A patch of protein surface rich in alanine, leucine and valine poses an awkward chemical problem: these side chains offer no charges or hydrogen bonds to steer a partner into place. The site here mixed such residues with polar ones across helices and loops. The target was a response regulatory domain-containing protein from the Patescibacteria group, and the binder a 120-residue nanobody.

Target: MSKKILIIEDETALLYALQSQLAVSGYQPLAADDGEKALKILEKEKPNAIILDIILPKMDGWAFLKKIKSGEKTKNIPVIIVSNLSDEASQARGIELGAKDYLVKTNYTISELVDKIKELTK

Starting nanobody: QVKLQQSGGGLVQPGGSLRLSCAASESFFSNNPMGWYRQAPGNQRELVATILDDGSAYYADSVKGRFTISRDNAKNTVYLQMNNLEPGDTAVYYCNLLEPRSEIDPTVYWGQGTQVTVSS

Predicted complex (target, then binder):
């Protein structure tokens, strides 16, 4: 049974690259290009992990993370933040709000991001 | 610069079949994943199928058992065979190629889009 990964990313090239790489790695990718679409998906699906960009249209990614970590159905879903925000305060905030990891986009390949997902969903 | 040229598509009745083709202009991308996406009005593009250079394929649940993706690496071409088409399959279909496997700045090349319409 394929594990489901929700990708929340508004940069379309990255969103499609992650979808493709996860699919060929045996996952079922669920994709949202904004926080509202992501919440609608979470009403119907329970992903095994979430890849979250903090910078999103229509909803602040910090507010989104806080919302899912307070929800009974969603609080236990592991979240990896993947973002261009690289300052130590942003990284600490992500972990404090309940993310499992915070990955600065410029430090990782798509393949390395998928490896992190594999580790997280063992 | 890679250019993806699509062909195929059109109007069919429910239960019908279509075959889409997507040819890449350069041979050096044969190792990269290729795929098909579709977009109905008002929706984001959704993954339909993807295929690796070794022929491994992945399908969206909505098309499993009805659609088959294949590739001909010698011709730099990917195909989508669509059988038992349903009205819900109506969309513009786009092929794509991920290149190079950019580690910092991934590049996705898209075909021009091909309309598929399933109507009774």

Every structure and binding outcome here was computed, and nothing was measured. Numbering runs sequentially along each chain, following no antibody scheme. The starting nanobody, which could not be placed reliably on the target, served as the first lead.

## Design 1: Y58T

Binder Y58, in CDR2, had no assignable contacts. With threonine there, affinity was predicted to fall. The placement remained uncertain, leaving no structural explanation, and the change was dropped.

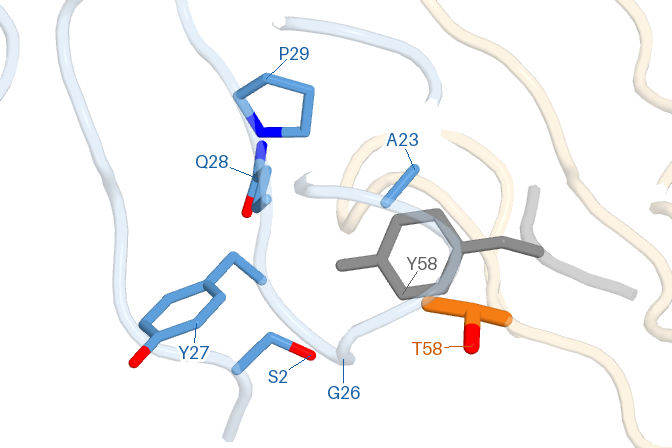
Y58T near target A23, Y27, Q28 and P29, with the old side chain gray, the new one orange and target residues blue. Dashes in these pictures mark polar contacts in a single prediction; the discussion ignores those that don't recur across predictions.

## Design 2: T50W

Tryptophan replaced the small CDR2 residue T50, whose partners were likewise unknown. Against the current lead, the variant lost on predicted affinity. The added bulk brought no dependable binding mode, and threonine stayed.

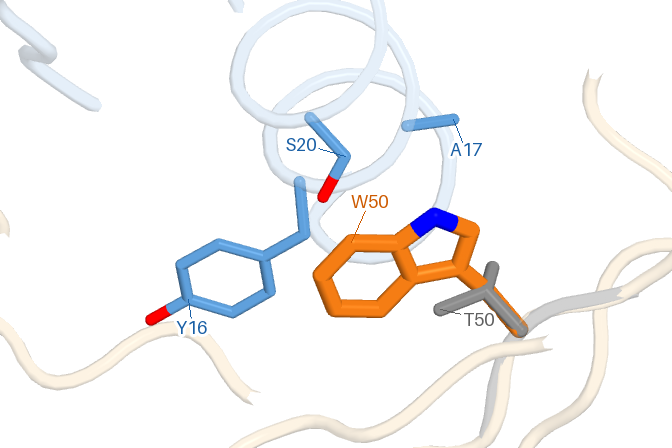
T50W with target Y16, A17 and S20, the old binder laid onto the new pose.

## Design 3: F28I

This change traded an aromatic CDR1 residue, with no established contacts, for an aliphatic one. The modelled binding came out neither appreciably stronger nor weaker. The complex was still ill defined, and F28 was retained.

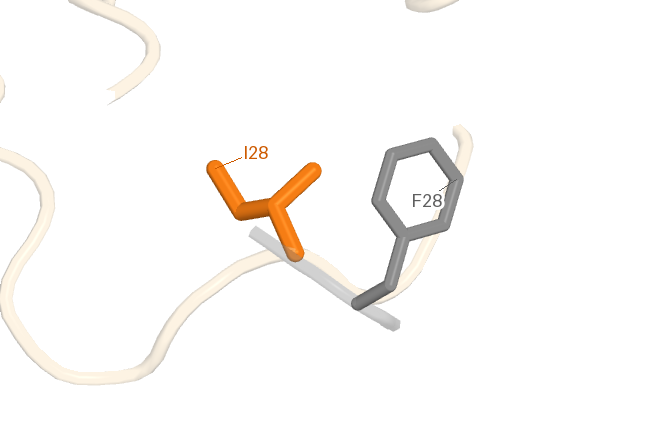
F28I, with no target residue close enough to be drawn.

## Design 4: P106R

In CDR3, rigid P106, also without known partners, became a flexible, charged arginine. Under P106R, predicted binding was worse. With no trustworthy pose the cause stayed open, and proline was kept.

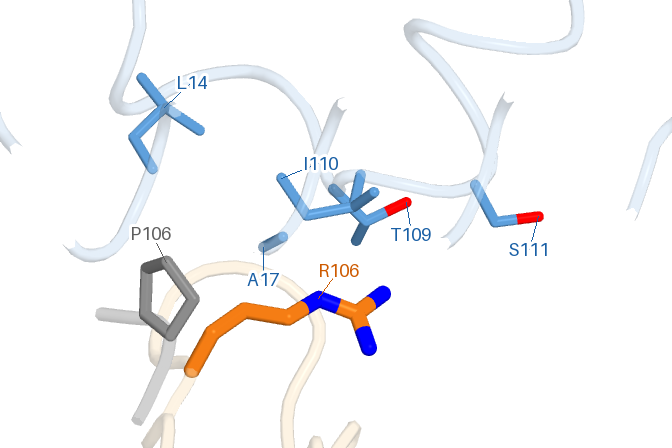
P106R near target L14, A17, T109 and I110.

## Design 5: S102G

CDR3 residue S102, its contacts undefined, lost its side chain. Computed affinity improved over the current lead, and the change was carried forward. The nanobody now took a definite position, with G102 just grazing target T109. So light a contact hardly explained the gain; glycine may have permitted a backbone conformation that serine disfavored.

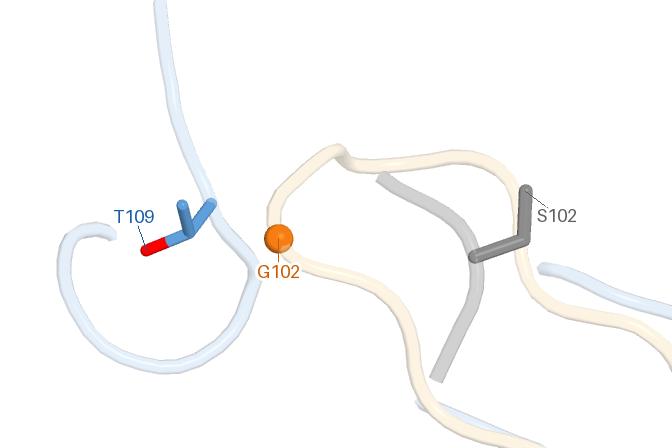
S102G beside target T109, the old binder laid onto the new pose.

## Design 6: I104E

Binder I104, in CDR3, lay against target L14 and K105 and shared a backbone hydrogen bond with target Y108. By the model's reckoning, I104E bound more weakly than the current lead, and it was discarded. The defined pose vanished, plausibly because burying a carboxylate beside leucine is costly.

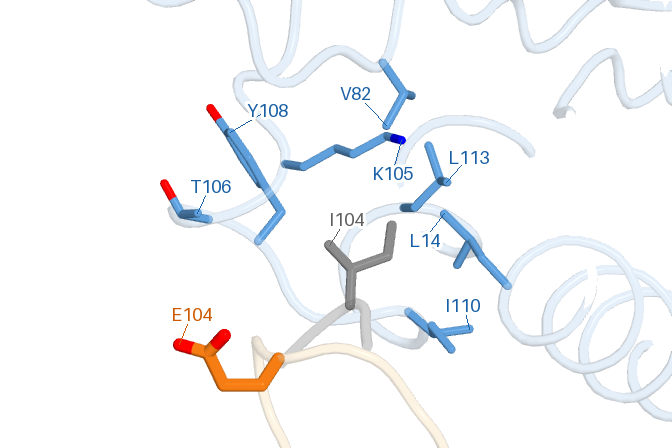
I104E among target L14, K105, Y108 and I110, the variant laid onto the earlier design's pose.

## Design 7: I104V

Valine shortened the same isoleucine, resting on target L14 and K105, by one carbon. Expected affinity fell, so isoleucine stayed. The placement again became unreliable, suggesting that this position needed reach as well as hydrophobicity.

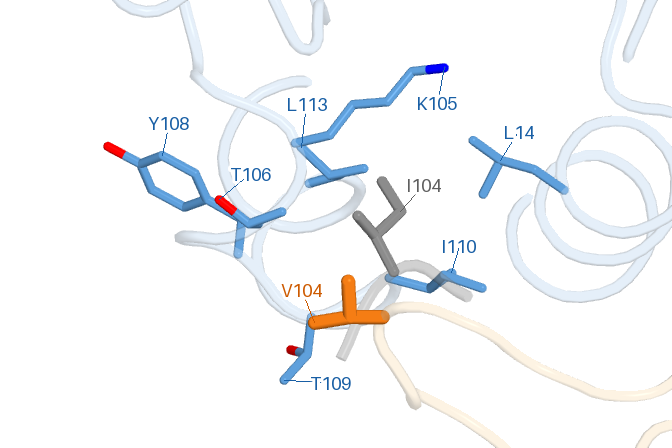
I104V among target L14, K105, Y108 and L113.

## Design 8: L52F/L98M/I104V

Binder L52 in CDR2 contacted target V24, L98 in CDR3 contacted target A17, and I104 met target L14 and K105. Against the current lead, the triple variant lost heavily on predicted affinity and was set aside. No credible pose remained. Since I104V alone had cost less, one or both of its companions probably added to the damage.

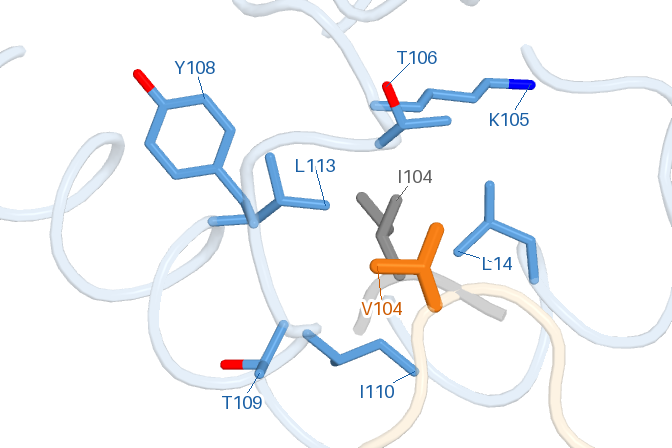
The I104V change of this design, with target L14, K105, Y108 and I110.

## Design 9: Y58F/L98Y/I104T

Binder Y58 now rested on target A23 and P29, while L98 met target A17 and I104 met target L14 and K105. Built from the current lead, this variant was the weaker binder in the prediction and went no further. It could not be positioned reliably. A small, polar threonine at 104 fitted the earlier losses there, but the changes could not be separated.

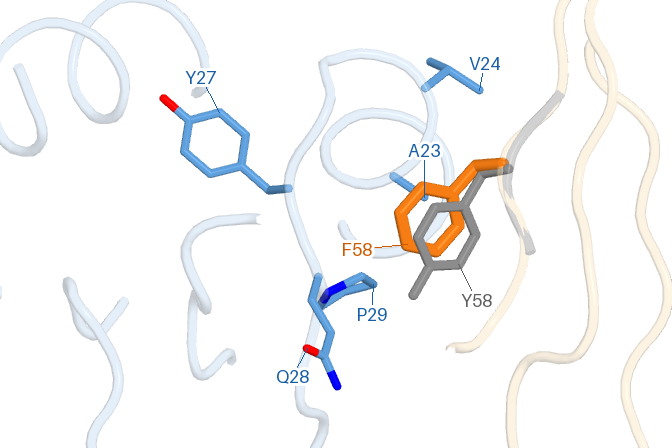
Y58F near target A23, V24 and P29, the variant laid onto the earlier design's pose.

## Design 10: P100I

CDR3 residue P100 made no consistent contact with the target. Under P100I, modelled binding was better, and this became the current lead. Isoleucine nestled against target A17, Q21 and I110, probably burying surface that proline had left uncovered, although freeing the backbone may also have helped.

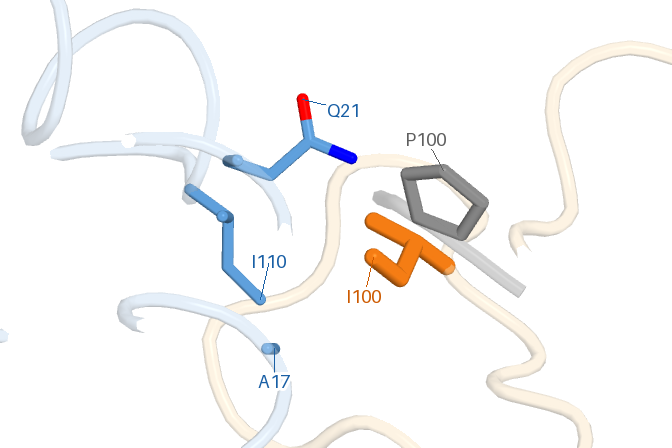
P100I with target A17, Q21 and I110.

## Design 11: E103K

This change reversed the charge of CDR3 residue E103, which only brushed target I110. Predicted affinity declined from the current lead, and glutamate stayed. Lysine skimmed target T106, Y108 and T109, contacts too slight to explain the loss.

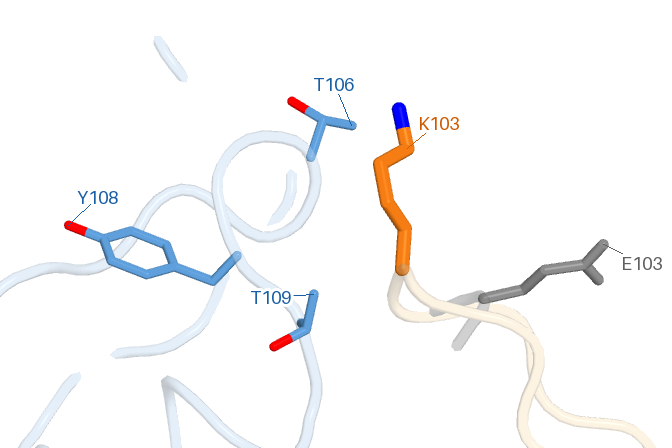
E103K beside target T106, Y108 and T109.

## Design 12: L52G

Glycine removed the binder side chain that leaned on target V24. By the model's reckoning, L52G bound about as well as the current lead, which was retained. Only a glancing contact with V24 survived, so the leucine's packing apparently contributed little on balance.

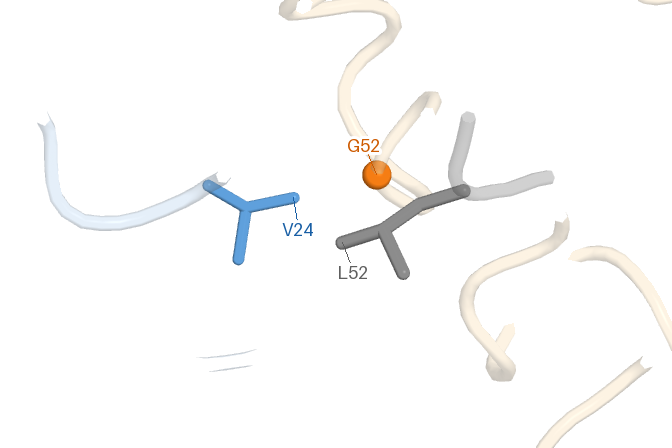
L52G beside target V24.

## Design 13: L52I/L98I/I104F

Binder L52 sat against target V24, L98 against target Y16 and A17, and I104 against target L14 and K105. With these changes together, predicted affinity rose, and all were carried forward.

I52 and I98 kept their predecessors' partners. F104 retained L14 and K105 and also reached target V82, Y108, T109, I110 and L113, while binder G102 gained a backbone-to-backbone hydrogen bond with target I110. The ring may have filled a largely hydrophobic pocket more completely, but it was never tested alone, so the gain belonged to the set.

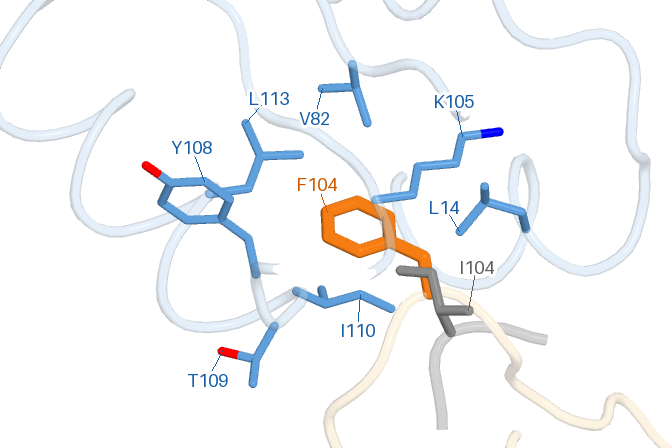
I104F among target L14, V82, K105, Y108, T109, I110 and L113.

## Design 14: I52V

Valine trimmed binder I52, which contacted target V24. Against the current lead, the variant roughly tied on computed affinity and was not adopted. Valine still lay against V24 and, like the glycine before it, suggested that size mattered little here.

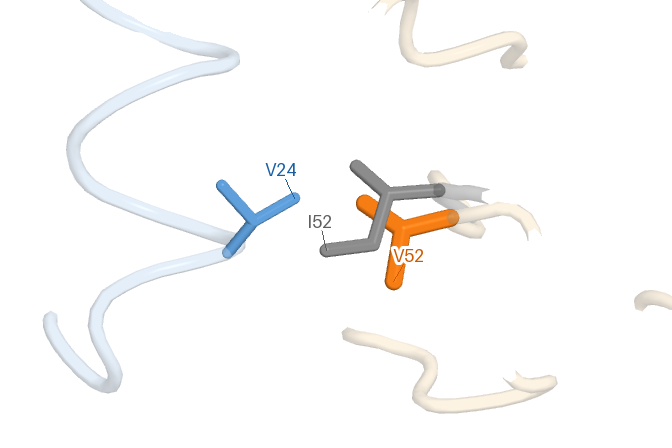
I52V beside target V24.

## Design 15: T50I

Binder T50 made only faint contact with target S20, A23 and V24. The T50I variant was predicted to be neither clearly stronger nor weaker, so threonine remained. Isoleucine settled against S20, but covering a small polar residue presumably offered little hydrophobic reward.

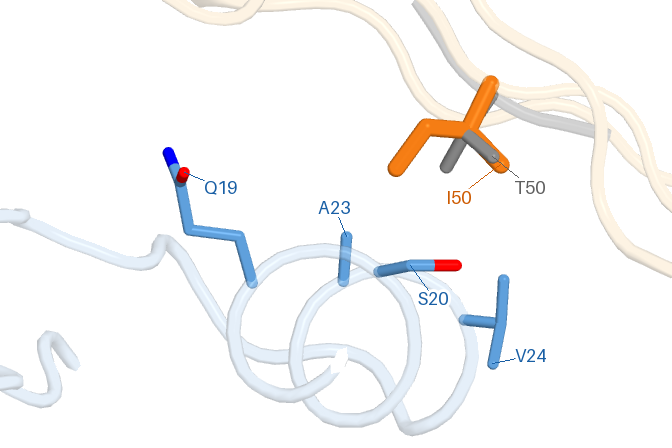
T50I near target Q19, S20, A23 and V24.

## Design 16: E103K

The charge reversal recurred, now in a lead whose E103 lightly touched target Y108 and I110. Under E103K, predicted binding was better, and the change was kept. Lysine donated a hydrogen bond to the backbone of target T106. Since the same change had lost earlier, charge alone was an unlikely cause; the intervening changes may have positioned the loop so that this bond could form.

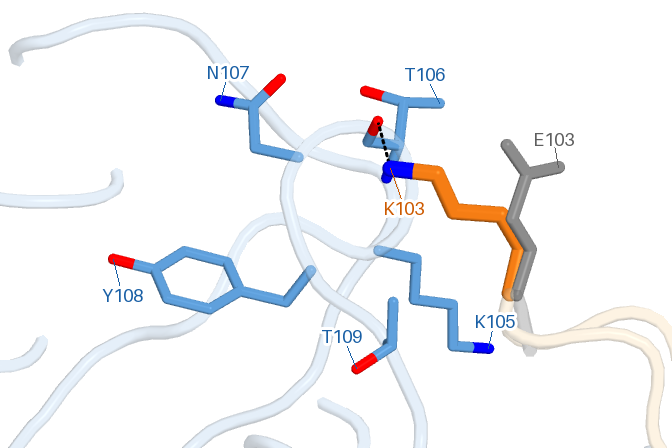
E103K with target K105, T106, N107, Y108 and T109.

## The resulting nanobody

The best design overall was design 16, carrying L52I/L98I/P100I/S102G/E103K/I104F. It was predicted to bind far better than the start, although its interface was modelled with only moderate confidence.

Final sequence: QVKLQQSGGGLVQPGGSLRLSCAASESFFSNNPMGWYRQAPGNQRELVATIIDDGSAYYADSVKGRFTISRDNAKNTVYLQMNNLEPGDTAVYYCNLIEIRGKFDPTVYWGQGTQVTVSS

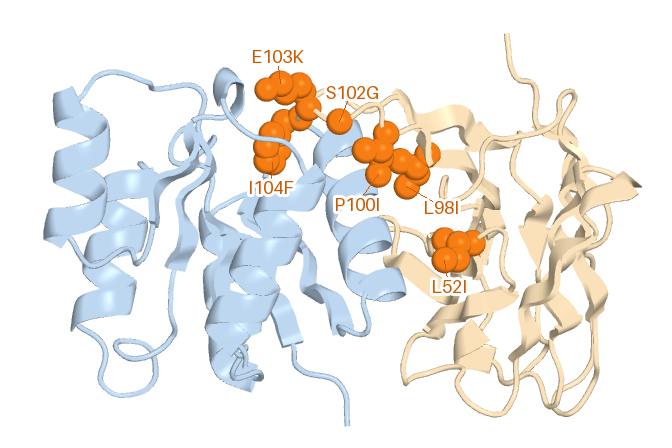
The whole final complex, with the target pale blue, the binder pale orange and side chains that differ from the start as orange spheres.

## What the target asks of a binder

The predictions favored an interface carried mainly by hydrophobic CDR3 residues. These included isoleucine at binder position 100, spanning target A17, Q21 and I110, and a large nonpolar side chain at 104, where phenylalanine reached target L14, V82 and L113. Binder I98, P106 and V108 covered the target helix around A13, L14, Y16 and A17. Glycine at 102 and lysine at 103 supplied hydrogen bonds to the target backbone, though lysine was favored only once L52I/L98I/I104F was present.

Around this core, binder Y58 lay on target A23 and P29, and binder P33 on target S20. Framework Y37 and W110 met target Y16, with hydrogen bonds from Y37 to target S20 and from framework Q44 to target K37. Binder position 52 tolerated smaller residues, and 50 accepted isoleucine.

The predictions argued against shrinking position 104 or making it acidic and, in the poorly placed starting nanobody, against threonine at 58, tryptophan at 50 and arginine at 106.